# Shaping a minibinder for a Hymenobacter DUF7674 protein

An alanine lies at the heart of the site on this target, a DUF7674 domain-containing protein from Hymenobacter. Small as it is, it offers both a nonpolar surface and a backbone open to hydrogen bonding, with leucines and charged residues nearby. The binder is a helical miniprotein of 82 residues.

Target sequence: MTSSSETATLLLESFPELGAELQVPATRQSLYRQLSCFATFTREAAEAGQLALLKRCFEVADRLLRQGDAYLARAIENVYLHCLHLDGSTYGNQLARQLMPSRLYQTYHYPHTTMLP

Starting binder sequence: MAEKLSDEELKLIHKMAYEGYGELSEEEQAKVFSDLFGVLKPEELEKLVDIQTEFFDEYKEAKKKGEDVDKVYEKVKKKLNQ

This is the structural model for those sequences.
Amino acid sequence: MTSSSETATLLLESFPELGAELQVPATRQSLYRQLSCFATFTREAAEAGQLALLKRCFEVADRLLRQGDAYLARAIENVYLHCLHLDGSTYGNQLARQLMPSRLYQTYHYPHTTMLP
Amino acid sequence: MAEKLSDEELKLIHKMAYEGYGELSEEEQAKVFSDLFGVLKPEELEKLVDIQTEFFDEYKEAKKKGEDVDKVYEKVKKKLNQ
């Protein structure tokens, strides 16, 4: 099980390009900021048509969703997938359906919407 | 799958997958999109991208060193034919 405290390290190992942003103290201390940063990185890959990078992003996100603790899994749904914004075009929908692993796609397409107090 | 797409089409698809649309002319982009979403079946597209992603780190290293990325393209093509 991946702890939410391990998220920044995993993202940095998977995507060294995020190193500068992930090492900012405020981001290191906030799972929200780490996953928002990752969602932006993923969306930029999709918009640029970098399909190999995009698939790698989805594989890491799926790993965090399936193997993360409950807090991390909810953050993938409520922060990462919420900030991803691939649903605004036909190509974005096709990319999501074709490239996302099954569990991640089901969560993205059918979110459980969490009302935080 | 190789039978549906020429070597030139596959090279454009690989270039886009690793470097993005900005490396292609407008005519090249239209051709790639037609291949990905009009010629390939969904499962063929998924297999293609999975294999491209398998070699993504090797691609990045070759590009960083200024090496010929065609070696990576040939590995993807070989694995597609398995």
């Amino acid at each position: 099980m991946t702890s939410s405290s391990e998220t920044a390290t995993l993202l940095l190992e998977s995507f060294p390009e995020l190193g500068a942003e992930l090492q900012v103290p405020a981001t290191r201390q906030s799972l929200y900021r780490q996953l928002s940063c990752f969602a932006t990185f993923t969306r930029e890959a999709a918009e640029a048509g970098q399909l190999a990078l995009l698939k790698r992003c989805f594989e890491v996100a799926d790993r965090l969703l399936r193997q993360g603790d409950a807090y991390l899994a909810r953050a993938i749904e409520n922060v990462y997938l919420h900030c991803l914004h691939l649903d605004g075009s036909t190509y974005g929908n096709q990319l999501a359906r074709q490239l996302m692993p099954s569990r991640l796609y089901q969560t993205y397409h059918y979110p459980h919407t969490t009302m935080l107090p | 799958m190789a039978e549906k797409l020429s070597d030139e089409e596959l090279k454009l698809i690989h270039k886009m997958a690793y470097e993005g649309y900005g490396e292609l002319s407008e005519e090249e982009q239209a051709k790639v999109f037609s291949d990905l979403f009009g010629v390939l079946k969904p499962e063929e597209l998924e297999k293609l991208v999975d294999i491209q992603t398998e070699f993504f780190d090797e691609y990045k290293e070759a590009k960083k060193k200024g090496e010929d990325v065609d070696k990576v393209y040939e590995k993807v093509k070989k694995k597609l034919n398995q």

Every structure and binding effect described here is computed, not measured. Each design makes one or two swaps in the template, meaning the best binder so far, and is compared with it. Swaps always refer to binder residues.

## 1. Phe33→Tyr and Phe56→Tyr

Phe33, in the binder's second helix, rests against target Tyr91, while Phe56, in the third, covers target Ala52 and Leu53. Is binding better after both become tyrosine, or not?

Prediction: Better, yes, and by a wide computed margin. Both rings keep their partners, and Tyr56 also reaches target Arg56. Tyrosine may suit these mixed surfaces by adding a polar tip to an aromatic ring, though neither swap can be credited alone. This design becomes the template.

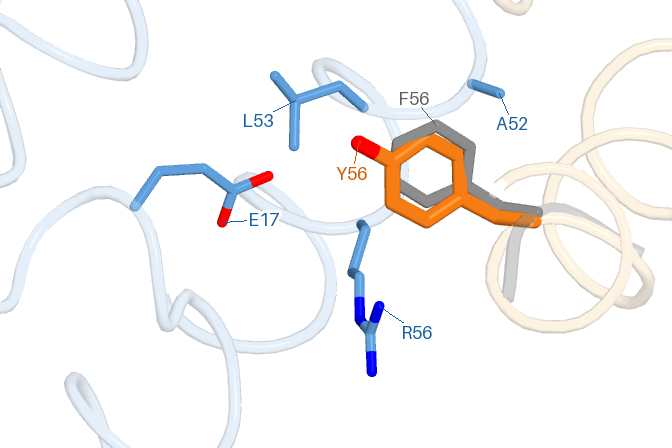
Phe56→Tyr beside target Glu17, Ala52, Leu53 and Arg56, with the old side chain gray, the new one orange and target residues blue. Here and below, any dashes link polar atoms that lie close in one sampled model; the text goes by what most predictions agree on, which may be fewer bonds.

## 2. Glu19→Arg and Asp57→Glu

Glu19, in the first helix, only grazes target Gln50; Asp57, in the third, forms a salt bridge with target Arg56. Do these swaps give better affinity than the template has?

Prediction: No, far poorer predicted affinity. The binder cannot be reliably placed on the target. Glutamate keeps the charge but may be too long for the salt bridge, or the charge reversal at position 19 may be responsible.

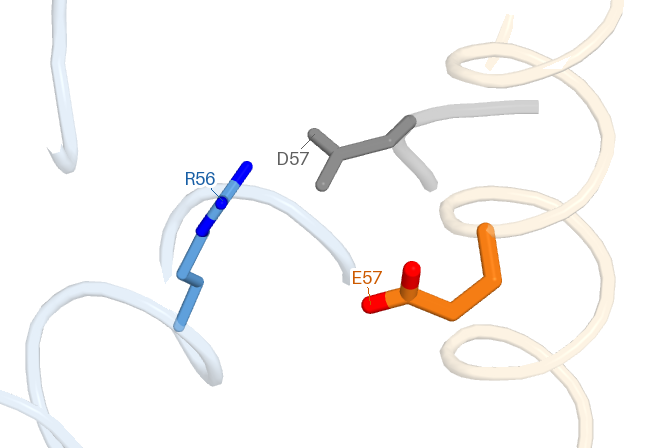
Asp57→Glu near target Arg56, with the variant overlaid on the template's pose.

## 3. Ala17→Gly

Ala17, in the first helix, hydrogen-bonds through its backbone to the backbone of target Leu51 and Ala52. What would you expect if it became glycine?

Prediction: Expect much weaker binding, with no dependable bound arrangement. Glycine has the same backbone bonding groups, but its flexibility probably unsettles the helix that holds them in position.

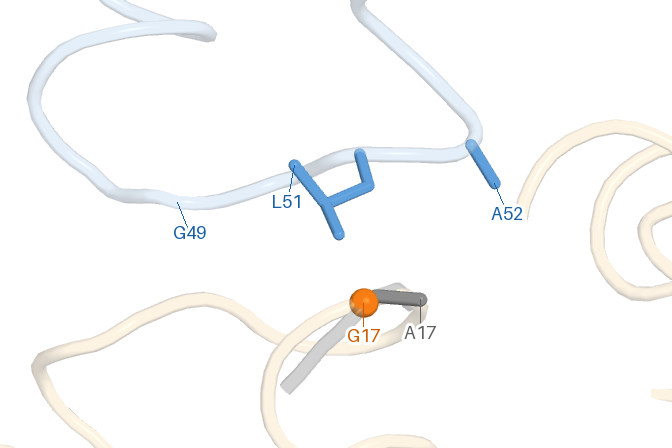
Ala17→Gly beside target Gly49, Leu51 and Ala52.

## 4. Ala17→Tyr and Tyr21→Ile

Ala17 bonds to the target backbone at Leu51 and Ala52. Tyr21, in the binder loop that follows, lies along target Glu47, Ala48 and Gly49, with a backbone hydrogen bond to Ala48. What do these swaps mean for target engagement?

Prediction: Probably much weaker engagement. No convincing complex emerges. Tyrosine may crowd the closely paired backbones, and branched isoleucine may reshape the loop, but their effects cannot be separated here.

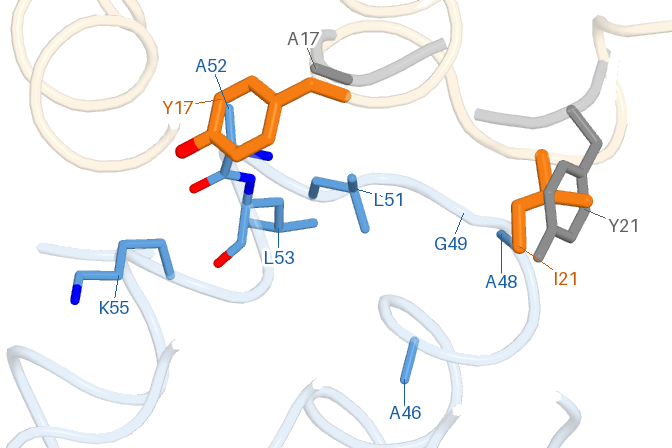
Ala17→Tyr and Tyr21→Ile overlaid on the template's pose, near target Ala48, Gly49, Leu51 and Ala52.

## 5. Tyr21→Lys

Binder Tyr21 leans on target Glu47, Ala48 and Gly49, where a target helix runs into a loop. Is binding better after Tyr21→Lys, or not?

Prediction: Better, yes, as modelled. Lys21 keeps the contact and backbone bond with target Ala48 and adds a hydrogen bond to the backbone of Glu47. Elsewhere, binder Met16 now meets target Gly49, and binder Tyr56 hydrogen-bonds to target Glu17. A flexible, positive side chain plausibly suits the carbonyl oxygens exposed at a helix's end. Lys21 joins Tyr33 and Tyr56 in the template.

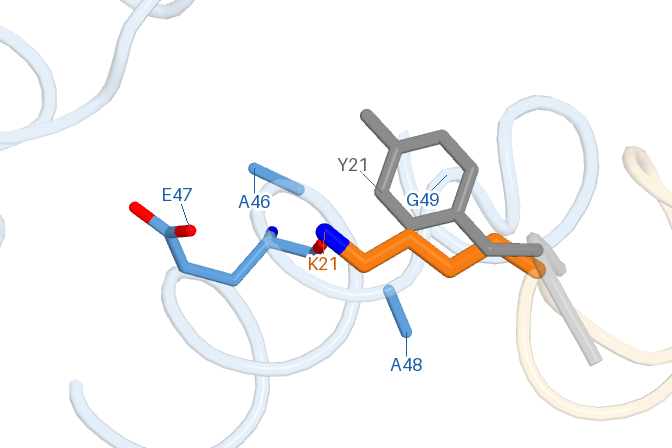
Tyr21→Lys alongside target Ala46, Glu47, Ala48 and Gly49.

## 6. Pro42→Gln

Pro42, early in the third helix, makes only glancing contact with target Gln98. Does glutamine here give better affinity than the template has?

Prediction: No, much poorer computed affinity, and the binder's placement becomes uncertain. So faint a contact does not explain the loss. Proline's rigid ring may help set the start of this helix.

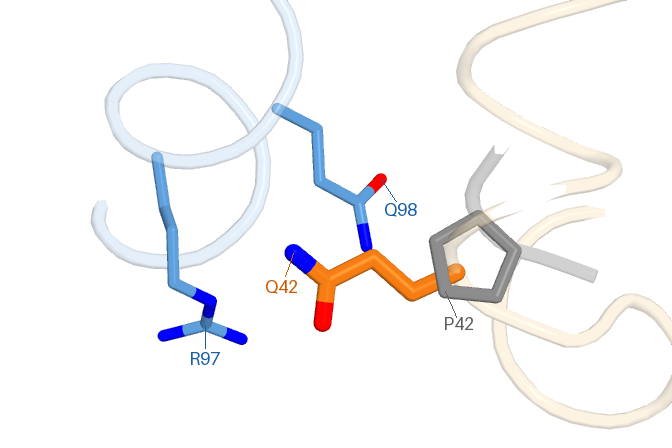
Pro42→Gln near target Arg97 and Gln98.

## 7. Leu36→Gly and Glu46→Val

Leu36, in the second helix, sits against target Leu51, and Glu46, in the third, brushes target Gln98. What would you expect from glycine and valine in their places?

Prediction: Expect far weaker binding. No clear docking position remains. Glycine removes a hydrophobic contact and tends to loosen helices, making it a plausible cause, although valine could contribute.

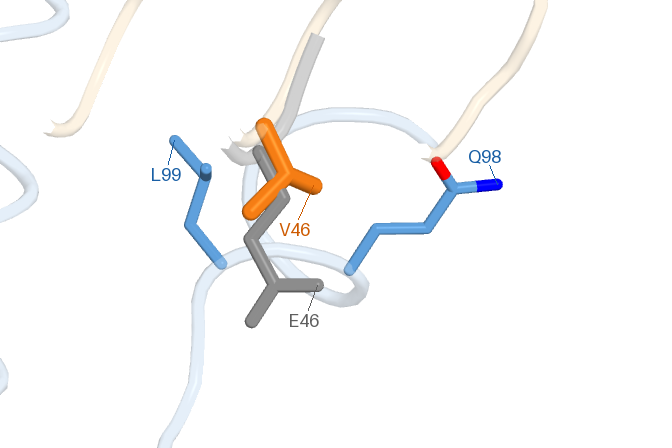
Glu46→Val beside target Gln98 and Leu99.

## 8. Val49→Phe and Thr53→Asp

In the third helix, Val49 nestles among target Leu51, Lys55 and Leu99. Binder Thr53 hydrogen-bonds to the backbone of target Ala52 and touches Lys55 and Arg56. Can you predict the consequence of both swaps for engagement?

Prediction: Probably far weaker engagement, without a trustworthy model of the complex. Phenylalanine may overfill valine's space, and aspartate lacks threonine's hydroxyl. Either could disturb the middle of the interface.

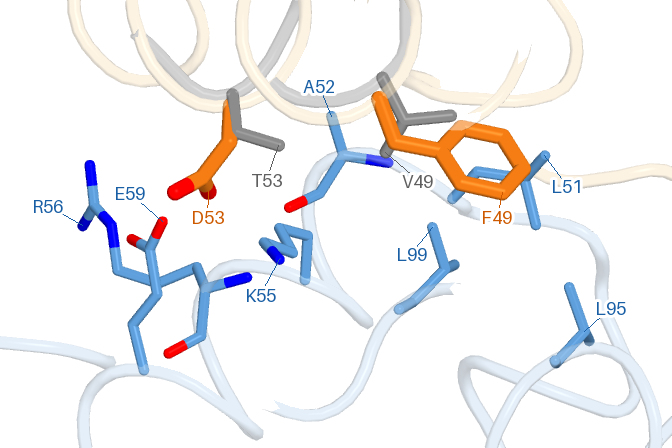
Val49→Phe and Thr53→Asp set on the template's pose, among target Leu51, Ala52, Lys55, Arg56 and Leu99.

## 9. Ala17→Tyr and Leu45→Ser

Ala17 pairs with the backbone of target Leu51 and Ala52, and Leu45, in the binder's third helix, lies against target Gln98. Is binding better after these swaps, or not?

Prediction: Not. It is predicted to be much worse. The binder sits differently, with Tyr17 against target Met115 and Leu116, and Ser45 skimming target Tyr71. Added bulk at 17, lost nonpolar surface at 45, or both may disfavor the original site.

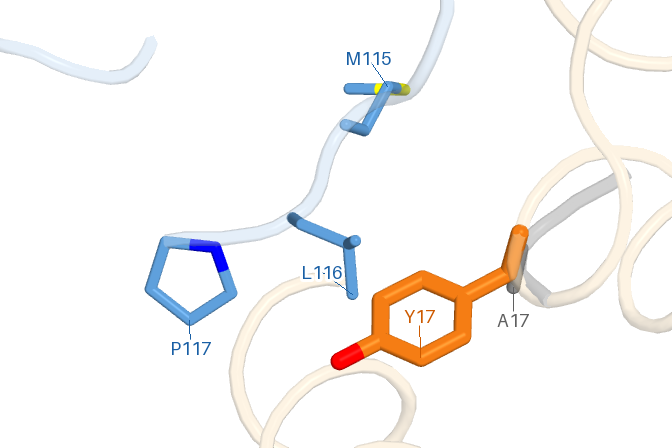
Ala17→Tyr near target Met115, Leu116 and Pro117, with the template overlaid on the variant's pose.

## 10. Glu19→Tyr and Gly20→Asn

Glu19 lightly touches target Gln50, and Gly20, in the adjoining binder loop, just reaches target Ala48 and Gln50. Do tyrosine and asparagine improve on the template's affinity?

Prediction: No, predicted affinity is far poorer, and the bound position is unresolved. These marginal contacts offer little explanation. The loop may need a bend that glycine makes easily, but that swap is not isolated.

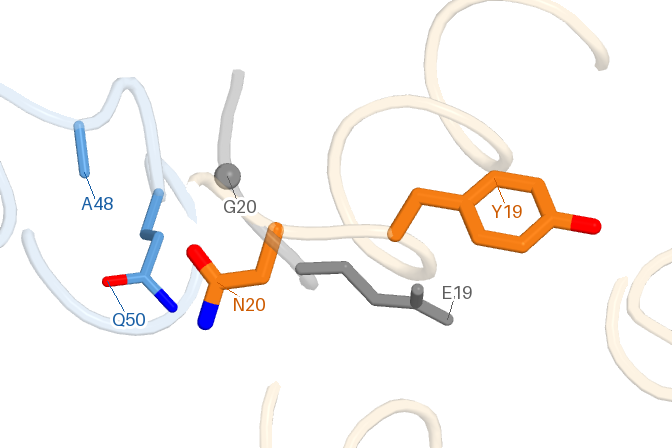
Glu19→Tyr and Gly20→Asn placed on the template's pose, beside target Ala48 and Gln50.

## 11. Ala17→Phe

Ala17 carries only a methyl group where its backbone meets that of target Leu51 and Ala52. What would you expect with phenylalanine there?

Prediction: Expect much weaker binding. Phe17 keeps the backbone bonds and even presses against both target residues. However, binder Met16 loses target Gly49, binder Val49 loses target Leu51, and the salt bridge from binder Asp50 to target Lys55 breaks. The ring seems to gain local contact by wedging other parts of the interface apart.

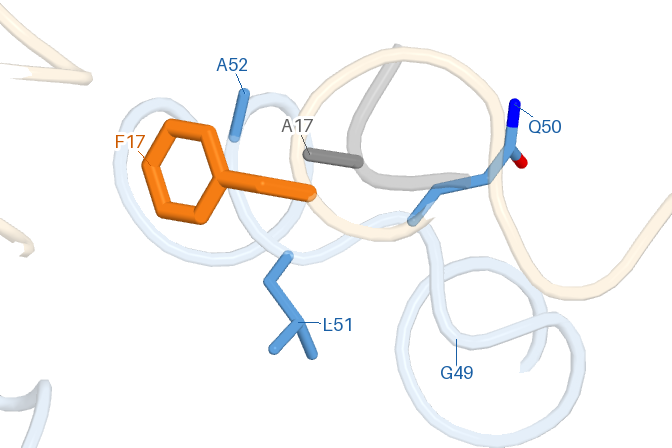
Ala17→Phe beside target Gly49, Gln50, Leu51 and Ala52.

## 12. Thr53→Asp

Thr53 lies against target Lys55 and Arg56 while hydrogen-bonding to the backbone of Ala52. What follows for engagement if aspartate replaces it, with no other swap?

Prediction: Probably much weaker engagement. The binder finds no well-defined seat, despite the positive target residues nearby. Charged aspartate cannot donate a hydrogen bond as threonine does, and burying it beside a backbone carbonyl is likely costly. This swap alone could account for design 8.

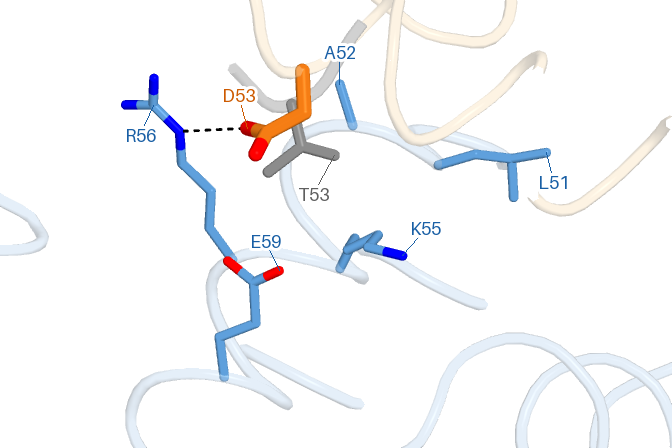
Thr53→Asp among target Leu51, Ala52, Lys55, Arg56 and Glu59.

## 13. Ala17→Leu and Glu19→Met

In the first helix, Ala17 makes backbone bonds to target Leu51 and Ala52, while Glu19 hardly reaches target Gln50. Is binding better with leucine and methionine, or not?

Prediction: Not. Modelled binding is far worse, and no reliable contacts can be assigned. Crowding by leucine would agree with the phenylalanine result, although methionine may share the blame.

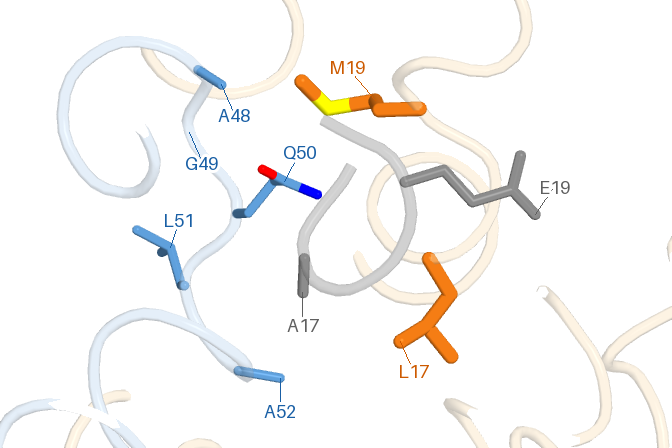
Ala17→Leu and Glu19→Met overlaid on the template's pose, along target Ala48 through Ala52.

## 14. Tyr18→Leu and Val49→Ser

Tyr18, in the first helix, covers target Ala52, and Val49 fits between target Leu51, Lys55 and Leu99. Do these swaps give better affinity than the template has?

Prediction: No, much poorer expected affinity. Neither new residue holds a lasting contact, and the binder shifts. Hydrogen bonds from binder Thr53 to target Ala52 and from binder Tyr56 to target Glu17 disappear. Packing at one or both swapped positions probably keeps those polar partners aligned.

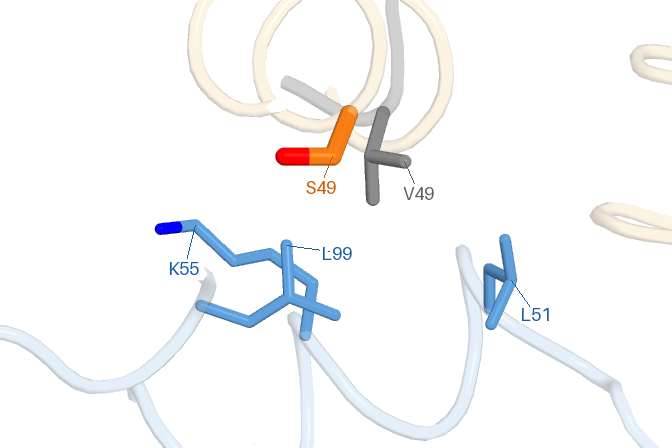
Val49→Ser among target Leu51, Lys55 and Leu99.

## 15. Tyr33→Asn and Phe37→Val

On the second helix, Tyr33 meets target Tyr91, and Phe37 spans target Tyr91, Gln94 and Leu95. What would you expect on exchanging these rings for asparagine and valine?

Prediction: Expect far weaker binding, with the binder's orientation left in doubt. The shorter side chains may fail to cover this largely nonpolar patch, and neither is particularly favorable in a helix.

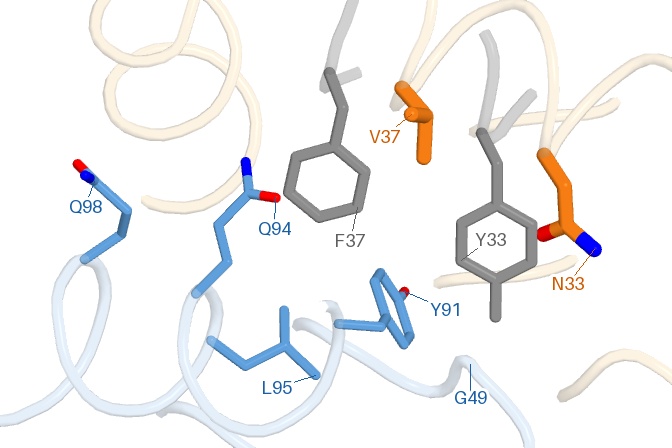
Tyr33→Asn and Phe37→Val facing target Tyr91, Gln94, Leu95 and Gln98.

## 16. Glu19→Arg and Thr53→Asp

Glu19 grazes target Gln50, while Thr53 bonds to the backbone of target Ala52 and contacts Lys55 and Arg56. How would this pair of swaps affect engagement?

Prediction: Probably far weaker engagement. No credible bound structure results. Aspartate at 53 brings a large predicted loss by itself, so this says little about arginine except that it provides no rescue.

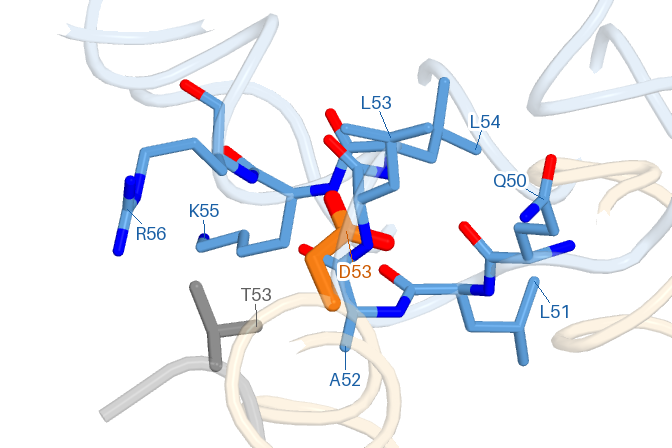
Thr53→Asp set on the template's pose, near target Ala52, Lys55 and Arg56.

## 17. Phe37→Leu and Lys60→Met

Phe37 lies across target Tyr91, Gln94 and Leu95. Lys60, in the third helix, forms a salt bridge with target Glu17 in the starting binder but only brushes it in the template. Is binding better after these swaps, or not?

Prediction: Better, yes, in the computed comparison. Leu37 keeps the ring's partners, while Met60 makes no consistent target contact. Binder Tyr33 and Leu36 now reach target Leu95, and binder Tyr18 gains a backbone hydrogen bond to target Gln50. Leucine may let the helix settle closer while retaining reach that valine lacks, though methionine's share is unknown. Both swaps enter the template.

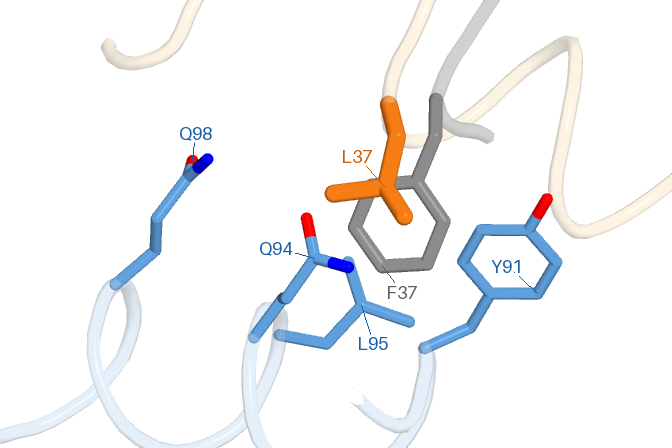
Phe37→Leu facing target Tyr91, Gln94, Leu95 and Gln98.

## 18. Glu19→Asn and Leu45→Tyr

Glu19 skims target Gln50, and Leu45 now rests on target Leu95 and Gln98. Do asparagine and tyrosine give better affinity than the template has?

Prediction: No, far poorer modelled affinity, with no settled placement. Tyrosine may be too large for leucine's space, but an effect of asparagine on the first helix cannot be excluded.

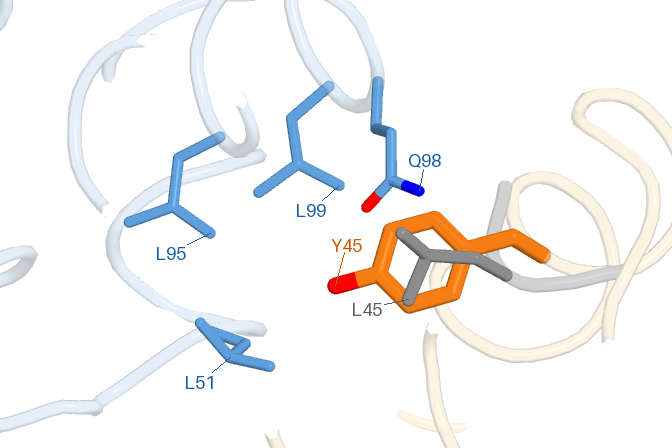
Leu45→Tyr overlaid on the template's pose, among target Leu51, Leu95, Gln98 and Leu99.

## 19. Pro42→Val

Pro42 sits at the edge of the interface, just within reach of target Gln98. What would you expect from valine, a nonpolar residue of similar size?

Prediction: Expect much weaker binding. The complex is poorly defined, and contacts do not account for it. Since polar glutamine and nonpolar valine fare alike, proline's restraint on the backbone is probably what matters.

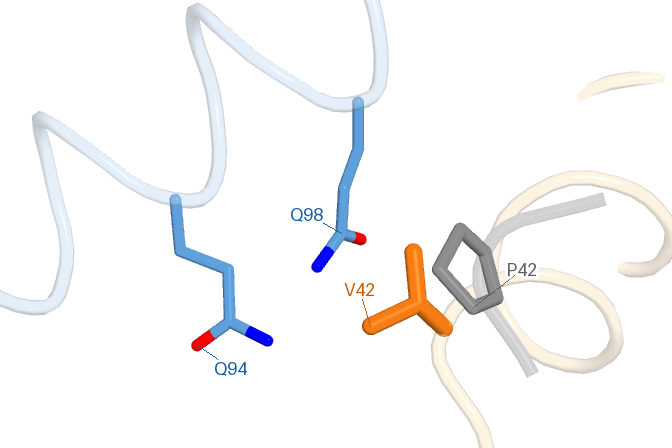
Pro42→Val near target Gln94 and Gln98.

## What does this target want from a binder?

Design 17 ranks best overall, with predicted binding far better than that of the starting binder. It carries Tyr21→Lys, Phe33→Tyr, Phe37→Leu, Phe56→Tyr and Lys60→Met.

Its sequence: MAEKLSDEELKLIHKMAYEGKGELSEEEQAKVYSDLLGVLKPEELEKLVDIQTEFYDEYMEAKKKGEDVDKVYEKVKKKLNQ

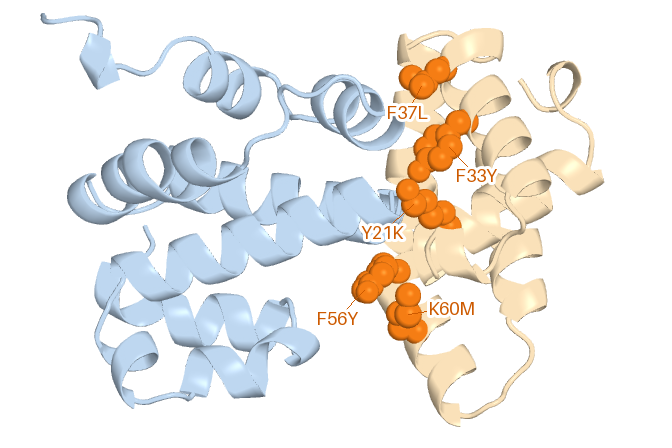
The whole final complex, with the target pale blue, the binder pale orange and side chains that differ from the start as orange spheres.

The predictions favor a close fit to the target backbone from Glu47 to Ala52. At binder position 17 they prefer small, helix-forming alanine over glycine or a bulky residue. Lysine does better than tyrosine at 21, and position 53 is suited by a neutral hydrogen-bond donor, threonine.

Around that center, they favor well-sized hydrophobic side chains. Binder Tyr33, Leu36, Leu37, Leu45 and Val49 cover the surface formed by target Leu51, Tyr91, Leu95 and Leu99, while binder Tyr18 and Tyr56 lie against target Ala52. Polar pairings complete the interface: binder Tyr56 with target Glu17, binder Asp50 with target Lys55, and binder Asp57 with target Arg56. These preferences are less certain, since they rest on paired swaps or modelled contacts alone.

The predictions argue against aspartate at 53 and against replacing Pro42, however slight its contact. Designs that sharply shrink or enlarge the hydrophobic residues also fare poorly. Binder Glu19, Gly20 and Glu46 are never changed alone, so keeping them is the cautious choice.